Biochemist: The target is the flagellar biosynthesis repressor FlbT, from Pseudomonadota: MSYFRVIAFFHRFDFGPRKSAIAPICRRQCPLNQSSVYSANAAKYQRMGLKLTLKPGEKVAINGAVIVNGDRRVEFAVENHASILRERDIMQAEEANTPAKRIYLPVMMMALDSSMRGKVYAEFEQRLLEFTGAVTDPAALAACLKVSAEVANENYYKALSHCRTLIEFESERLPNVA

The starting design is a 67-residue minibinder: MEEIIREVAELRKNGQAHSMLVQKIVLIILRKLREQVKESKELSEEKKERYLKMLKKAIKVFEKLVA

The two are predicted to dock like this:
């Protein structure tokens, strides 16, 4: 790794008032494939929209509405674009007991209800800055940067994906403590 | 580090570099790089001095942006 290339890049970086810094070309920046959504099996679902299967009693959040399944297994398709959060991805406040989870929780709240930004953004910012200051691993730092960028662009579901990376990093680096 | 550089370049290209939080994250990273350069056993004293001078300038820029 070349220190010079990294340092020179940041030294030339100008964040001050930019005239037309947004660049002359407005194009969708989709070099980051969203993992082609799930895998090879996702190709089957892409033809018809997203197919969901819910166990009895299972919850899902669709566009911020939390839906609870009844006493039978159901299948249905979401035919249009929707923000979907499966029950296993819904974190309770009591579960946010680690530095990375304390970042995840406010981002999840903004994902479920974007109007919550005004209420939880300060907590999110504080926790992300604390986490960033505590880690040295370049991949974890890159994920912190990605989280901040996605939240700034109000892409909360993408931000959650990067928050999961932080949680995974944390679980690998924090061995079991008695 | 190369992943971080790539991510920052992407942010600049997308116009996300104006976020105060992004700028604060970059500042933290620059400060970590400064400590790494100070502690490096691979860099000559000439390179250390040059890199620390460049980092000092970059850090001051970002400190003003987030103030």
């Amino acid at each position: 790794m070349s220190y010079f290339r990294v340092i020179a890049f940041f030294h030339r970086f100008d964040f001050g008032p930019r005239k037309s810094a947004i660049a002359p070309i407005c194009r969708r920046q989709c070099p980051l494939n969203q993992s082609s959504v799930y895998s090879a099996n996702a190709a089957k679902y892409q033809r018809m929209g997203l197919k969901l299967t819910l166990k009895p009693g299972e919850k899902v959040a669709i566009n911020g509405a939390v839906i609870v399944n009844g006493d039978r297994r159901v299948e249905f398709a979401v035919e249009n674009h929707a923000s979907i959060l499966r029950e296993r991805d819904i974190m309770q406040a009591e579960e946010a007991n680690t530095p990375a989870k304390r970042i995840y929780l406010p981002v999840m709240m903004m994902a479920l209800d974007s109007s919550m930004r005004g209420k939880v953004y300060a907590e999110f910012e504080q926790r992300l800055l604390e986490f960033t200051g505590a880690v040295t691993d370049p991949a974890a730092l890159a994920a912190c940067l990605k989280v901040s960028a996605e939240v700034a662009n109000e892409n909360y579901y993408k931000a959650l994906s990067h928050c999961r990376t932080l949680i995974e990093f944390e679980s690998e680096r924090l061995p079991n403590v008695a | 580090m190369e992943e971080i550089i790539r991510e920052v370049a992407e942010l600049r290209k997308n116009g996300q570099a104006h976020s105060m939080l992004v700028q604060k994250i970059v500042l933290i990273i620059l400060r970590k790089l400064r400590e790494q350069v100070k502690e490096s056993k691979e860099l000559s004293e000439e390179k250390k001095e040059r890199y620390l001078k460049m980092l000092k300038k970059a850090i001051k820029v970002f400190e003003k942006l987030v103030a």

Where do they meet?

Structural biologist: All the structures and outcomes here are computed predictions, not measurements. The binder's first two helices lie against a largely nonpolar target surface including Leu129, Thr132, Leu141 and Leu145. All three binder helices also touch the target's aromatic-rich N-terminal segment. Each design is compared with the best so far, its parent.

Biochemist: What do the binder substitutions Leu21Lys and Lys32Tyr do? Leu21 sits among target Phe124, Glu125, Leu128, Leu129 and Ser148, while Lys32 hydrogen-bonds to the target backbone at Gly133 and Val135.

Structural biologist: The design ranks far worse. The model cannot place it reliably, so its contacts are unknown. Burying a charge and removing the lysine's amino group could both be costly.

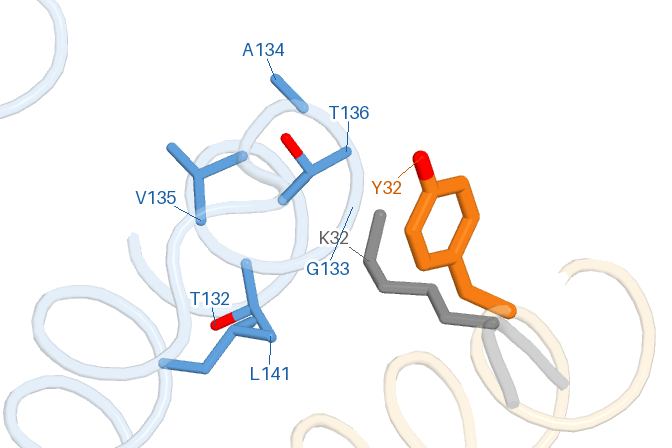
Lys32Tyr, laid onto the parent's pose near target Gly133 and Val135, with the old side chain gray, the new orange and target residues blue. The close-ups each come from a single predicted structure, whose polar contacts are dashed; the text goes by what most predictions agree on, which may be fewer bonds.

Biochemist: And Val8Ala with Leu55Pro? Val8 touches target Phe9, Phe10 and Phe13, and Leu55 touches target Ile7.

Structural biologist: The ranking hardly moves. Ala8 loses Phe13, and Pro55 still reaches Ile7. Proline usually strains a helix, but this pair shows no clear penalty.

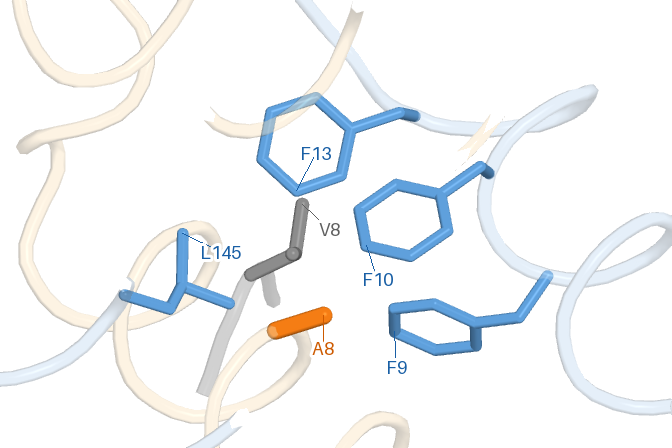
Val8Ala beside target Phe9, Phe10 and Phe13.

Biochemist: What about Ile4Leu and His18Gly? Ile4 rests on target Leu141 and Ala142, and the loop residue His18 on target Arg18.

Structural biologist: This design is predicted to bind better and becomes the parent. The binder shifts, with Leu4 keeping both partners and Gly18 having none. Leucine may fit better, or glycine may relax the loop.

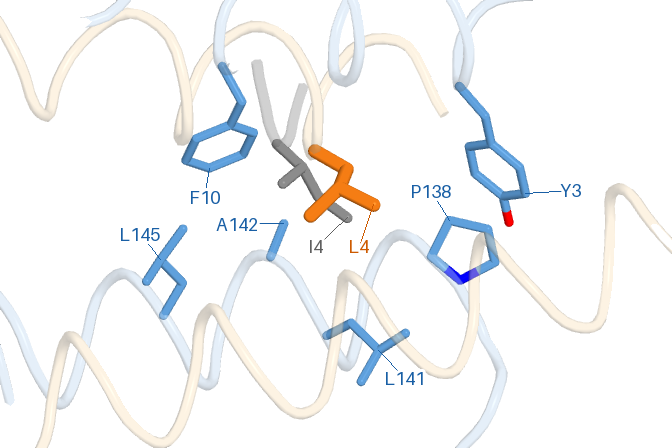
Ile4Leu near target Leu141 and Ala142.

Biochemist: How do Leu21Asn and Gln23Tyr fare in helix 2? Leu21 still meets target Phe124, Glu125, Leu129 and Ser148, while Gln23 has no stable partner.

Structural biologist: The modelled interaction gets much weaker. In a shifted pose, Asn21 hydrogen-bonds to Ser148 and Tyr23 meets target Phe15. These probably cannot repay the loss of leucine's nonpolar packing.

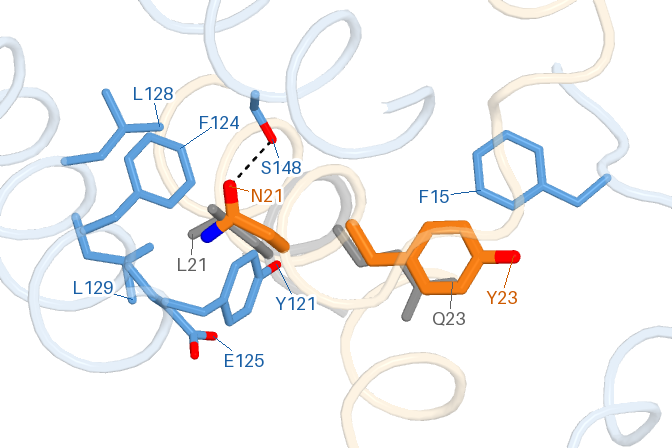
Leu21Asn and Gln23Tyr with target Phe15, Phe124 and Ser148.

Biochemist: And Glu7Met with Gln16Ile? Glu7 lies against target Lys146, and Gln16, in the loop, makes no lasting contact.

Structural biologist: Predicted binding is about the same. The pose changes and Met7 meets target Leu145, perhaps trading one contact for another. Ile16 remains unengaged.

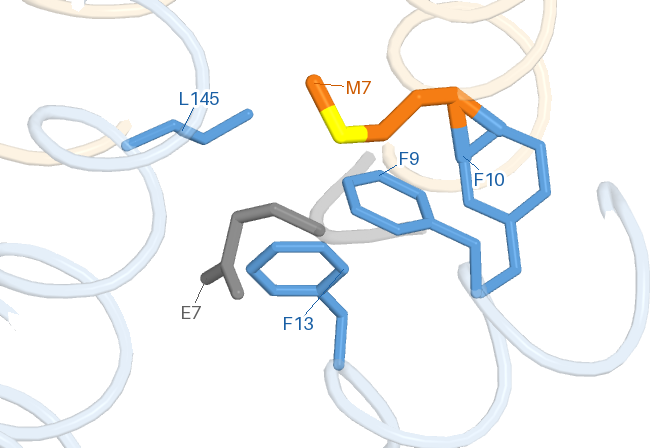
Glu7Met near target Leu145, with the parent laid onto the new pose.

Biochemist: What of Leu30Val and Gln36Met in helix 2? Leu30 now has no steady partner, and Gln36 grazes target Thr136.

Structural biologist: The design ranks better, so both carry forward. The binder repositions, and Met36 settles against Thr136 while Val30 stays off the interface. Methionine's flexible, nonpolar chain may suit that target loop, though neither substitution is tested alone.

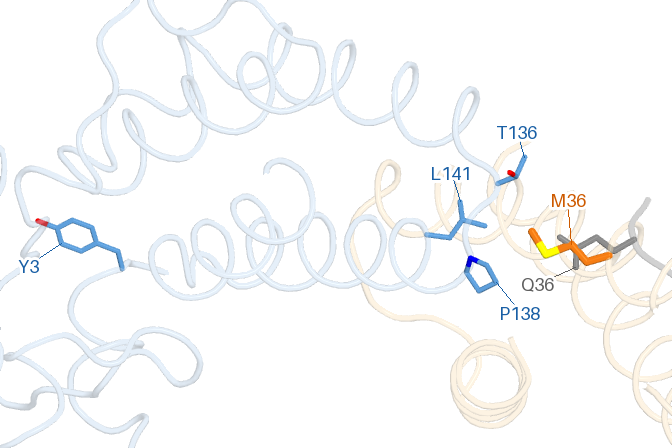
Gln36Met beside target Thr136 and Pro138.

Biochemist: Suppose Leu21Lys comes with Lys32Ser? Leu21 still sits by target Phe124 and Leu129, and Lys32 retains its backbone hydrogen bonds.

Structural biologist: By the model, this is far less likely to bind. Lys21 leaves those neighbours for target Tyr121, and Ser32 only brushes target Val135 and Leu141. The charge probably suits leucine's site poorly, and serine seems too short to reach the backbone.

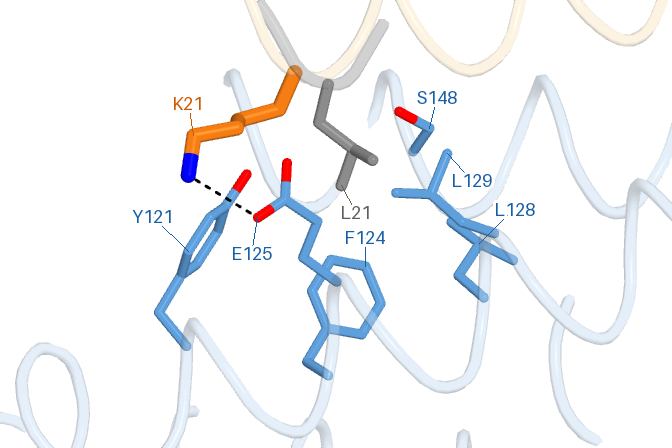
Leu21Lys among target Tyr121, Phe124 and Leu129.

Biochemist: And Leu11Phe with Lys57Glu? Leu11 contacts target Leu145, while Lys57 in helix 3 has no regular partner.

Structural biologist: It ranks level with the parent. Neither new residue holds a target contact, suggesting that Leu11's is dispensable here.

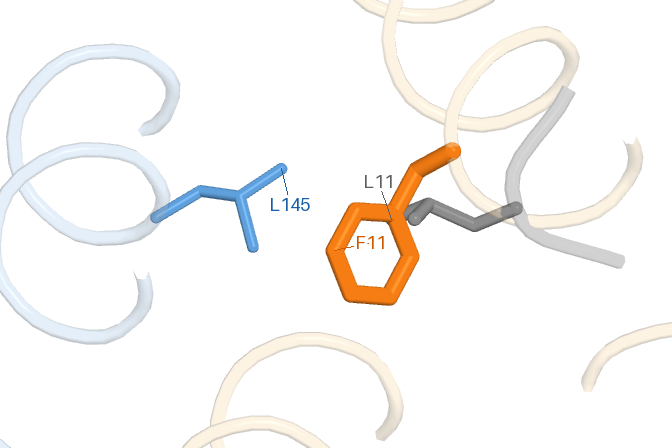
Leu11Phe near target Leu145.

Biochemist: What about Arg12Ile in helix 1 and Met54Tyr in helix 3? Neither old residue consistently touches the target in this parent.

Structural biologist: The modelled interaction gets stronger, making this the parent. Ile12 meets target Phe10, while Tyr54 finds no partner. As the pose adjusts, binder Ile25 reaches target Ser148, Ile29 reaches target Leu145, and Lys32 adds a hydrogen bond to the backbone of target Thr132. The gain may reflect Ile12's nonpolar packing, the reseating of helix 2, or both.

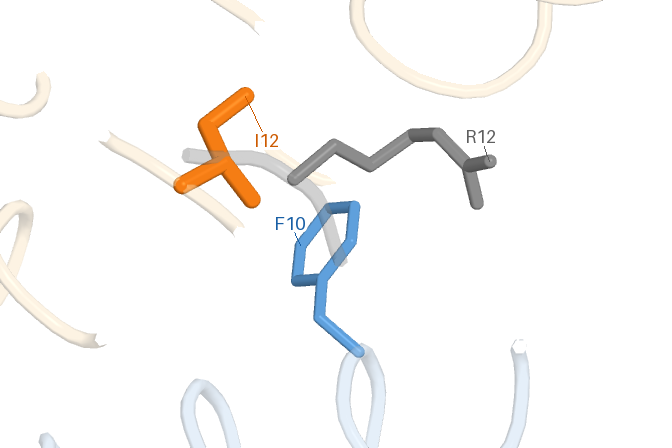
Arg12Ile beside target Phe10, with the parent laid onto the new pose.

Biochemist: And Gln16Thr with Leu65Met? Gln16 skims target Asn153, and Leu65 lies on target Met1 and Val6.

Structural biologist: There is little change in rank. Thr16 meets target Ala149, and Met65 exchanges target Met1 for Tyr3 while keeping Val6, apparently an even trade.

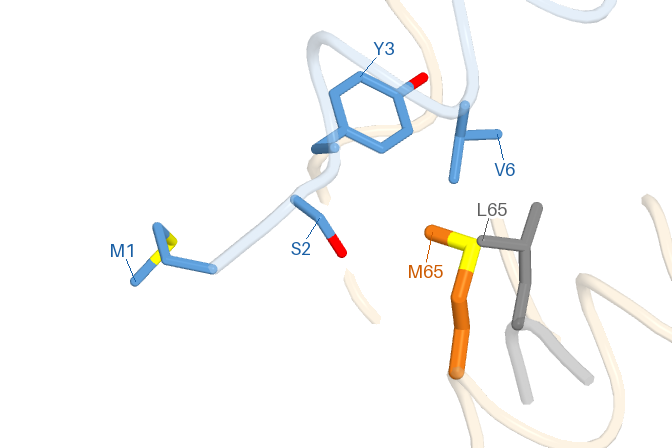
Leu65Met with target Met1, Tyr3 and Val6.

Biochemist: How about Val26Asn and Ile29Ala? Val26 grazes target Leu145, and Ile29 rests against target Leu141 and Leu145.

Structural biologist: This is predicted to bind far worse. Both positions keep their neighbours, but the binder moves, separating Leu4 from Leu141 and breaking Lys32's bond to Thr132. Alanine may underfill the space, and asparagine may sit poorly beside a leucine.

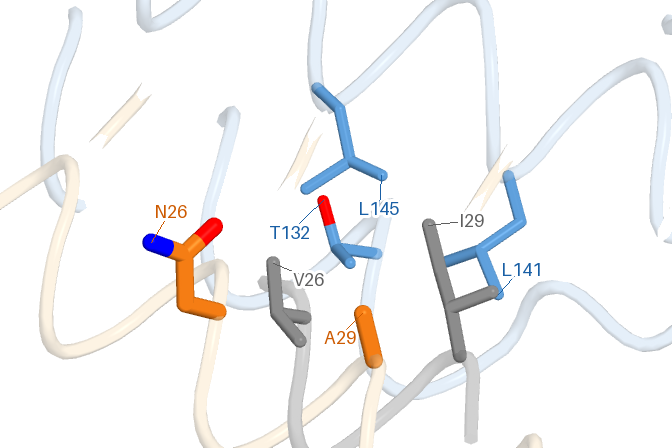
Ile29Ala and Val26Asn near target Leu141 and Leu145.

Biochemist: And Leu11Val with Ala17Gly? Leu11 touches target Leu145, and Ala17 just reaches target Tyr3.

Structural biologist: The prediction is essentially unchanged. Both contacts persist, so the smaller residues seem sufficient.

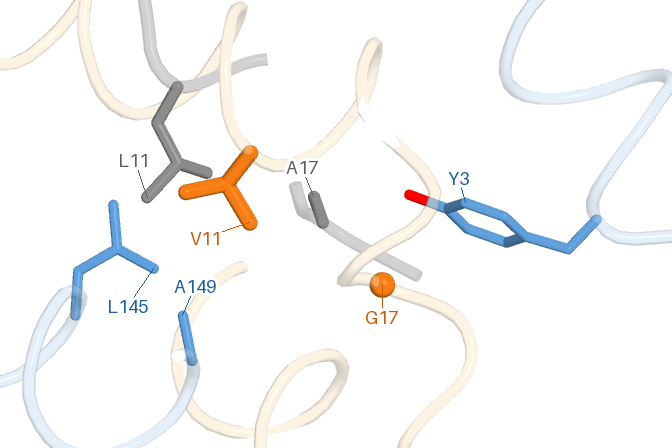
Leu11Val and Ala17Gly with target Tyr3 and Leu145.

Biochemist: What do Glu7Arg and Lys24His do? Glu7 forms a salt bridge with target Lys146, and Lys24 leans on target Leu129.

Structural biologist: The design ranks much like its parent. Arg7 puts a positive charge near Lys146, and His24 only skims Leu129. The salt bridge seems to contribute little, perhaps because water screens it.

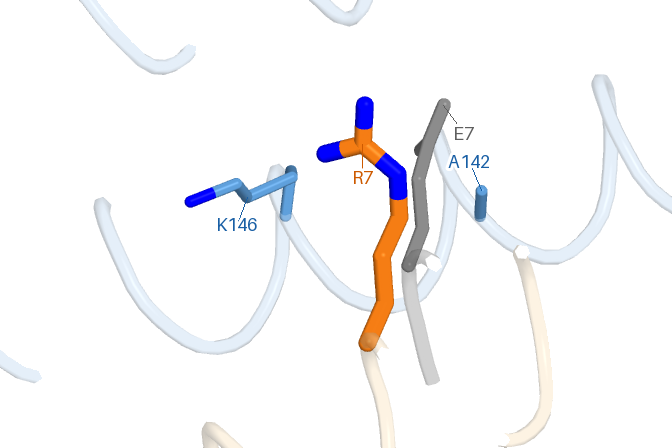
Glu7Arg near target Ala142 and Lys146.

Biochemist: And Leu11Ile with Gly15Arg? Leu11 meets target Leu145, and Gly15's backbone hydrogen-bonds to target Tyr3.

Structural biologist: Modelled binding holds about steady. Ile11 keeps Leu145, while Arg15 loses the hydrogen bond, which therefore looks nonessential.

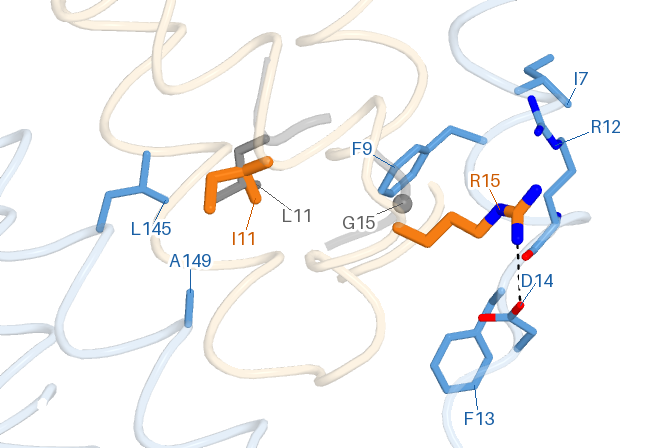
Gly15Arg and Leu11Ile with target Phe9, Phe13 and Leu145.

Biochemist: What about Glu7Ile and Leu11Phe, replacing the partners of target Lys146 and Leu145?

Structural biologist: It is about as likely to bind, by the model. Ile7 brushes target Ala142 and Leu145, and Phe11 spreads over target Leu145, Lys146 and Ala149. That may offset losing the salt bridge and some helix 2 packing.

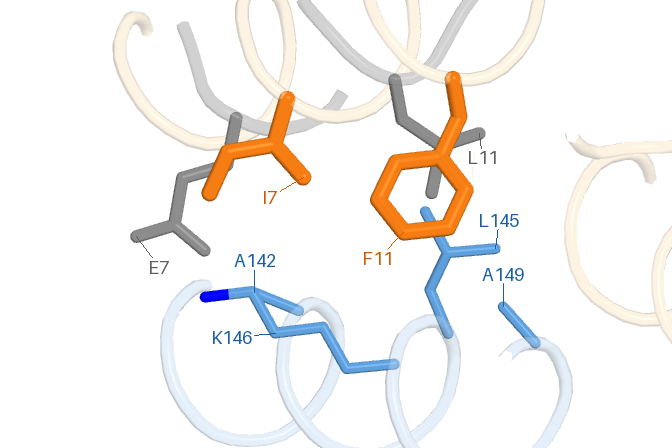
Leu11Phe and Glu7Ile beside target Leu145, Lys146 and Ala149.

Biochemist: And Val22Leu with Ile29Trp? Val22 sits against target Ser148, and Ile29 against target Leu141 and Leu145.

Structural biologist: The modelled interaction weakens sharply. Leu22 makes only glancing contacts, Trp29 keeps just Leu141, and binder Leu4 loses Leu141 and Ala142 as the pose shifts. The added bulk probably pushes the helices out of position.

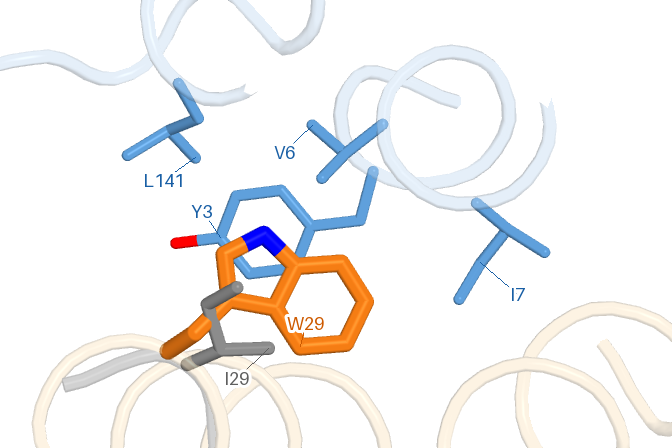
Ile29Trp near target Tyr3 and Leu141, with the parent laid onto the new pose.

Biochemist: How do Ile12Val and Asn14Gln fare? Ile12 touches target Phe10, and Asn14 has no stable contact.

Structural biologist: The rank stays about the same. The binder shifts, and neither new residue engages the target, so Ile12's contact alone may not explain the earlier gain.

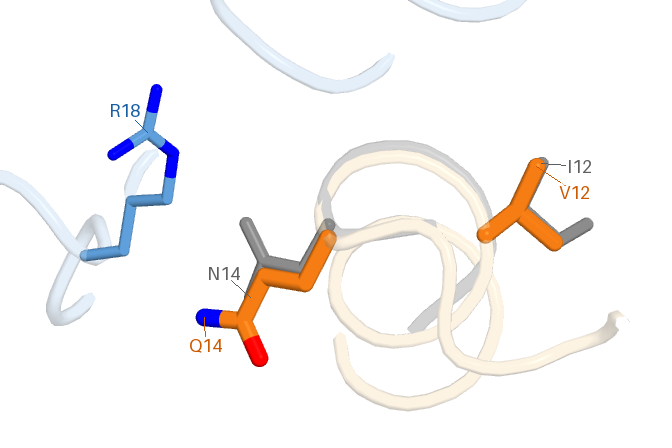
Ile12Val and Asn14Gln with target Arg18, the parent laid onto the new pose.

Biochemist: Which design ranks best overall?

Structural biologist: The one carrying Ile4Leu, Arg12Ile, His18Gly, Leu30Val, Gln36Met and Met54Tyr. It ranks far better than the start, with a confidently predicted interface: MEELIREVAELIKNGQAGSMLVQKIVLIIVRKLREMVKESKELSEEKKERYLKYLKKAIKVFEKLVA

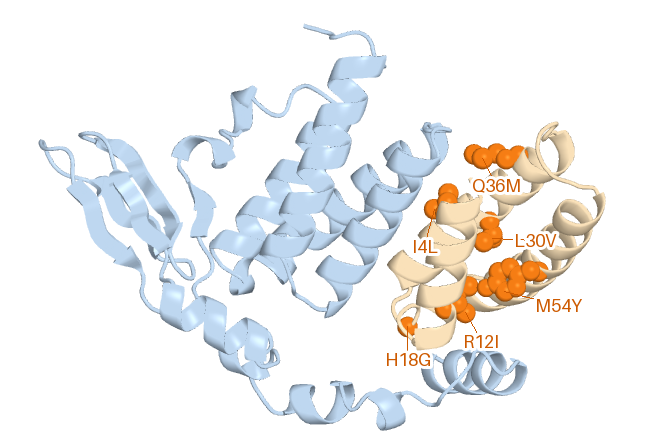
The final complex, with the target pale blue, the binder pale orange and side chains that differ from the start as orange spheres.

Biochemist: So what does this target want from a binder?

Structural biologist: The predictions favor an aliphatic face on helix 2: Leu21 against target Phe124 and Leu129, Ile25 against target Leu128, Thr132 and Leu145, and Ile29 against target Leu141 and Leu145. Beside that face, they favor a long hydrogen-bond donor, Lys32, reaching the target backbone at Thr132, Gly133 and Val135. Nonpolar Leu4 and Met36 extend the interface around target Pro138, while Ile12 and helix 3 meet the target's N-terminal segment. Binder positions 7, 11 and 16 tolerate varied side chains.

Because the substitutions come in pairs, individual blame is uncertain. Still, the predictions argue against charged or polar residues at 21, replacing Lys32, and much smaller or larger residues at 29, with added polarity at 26 and bulk at 22 also suspect.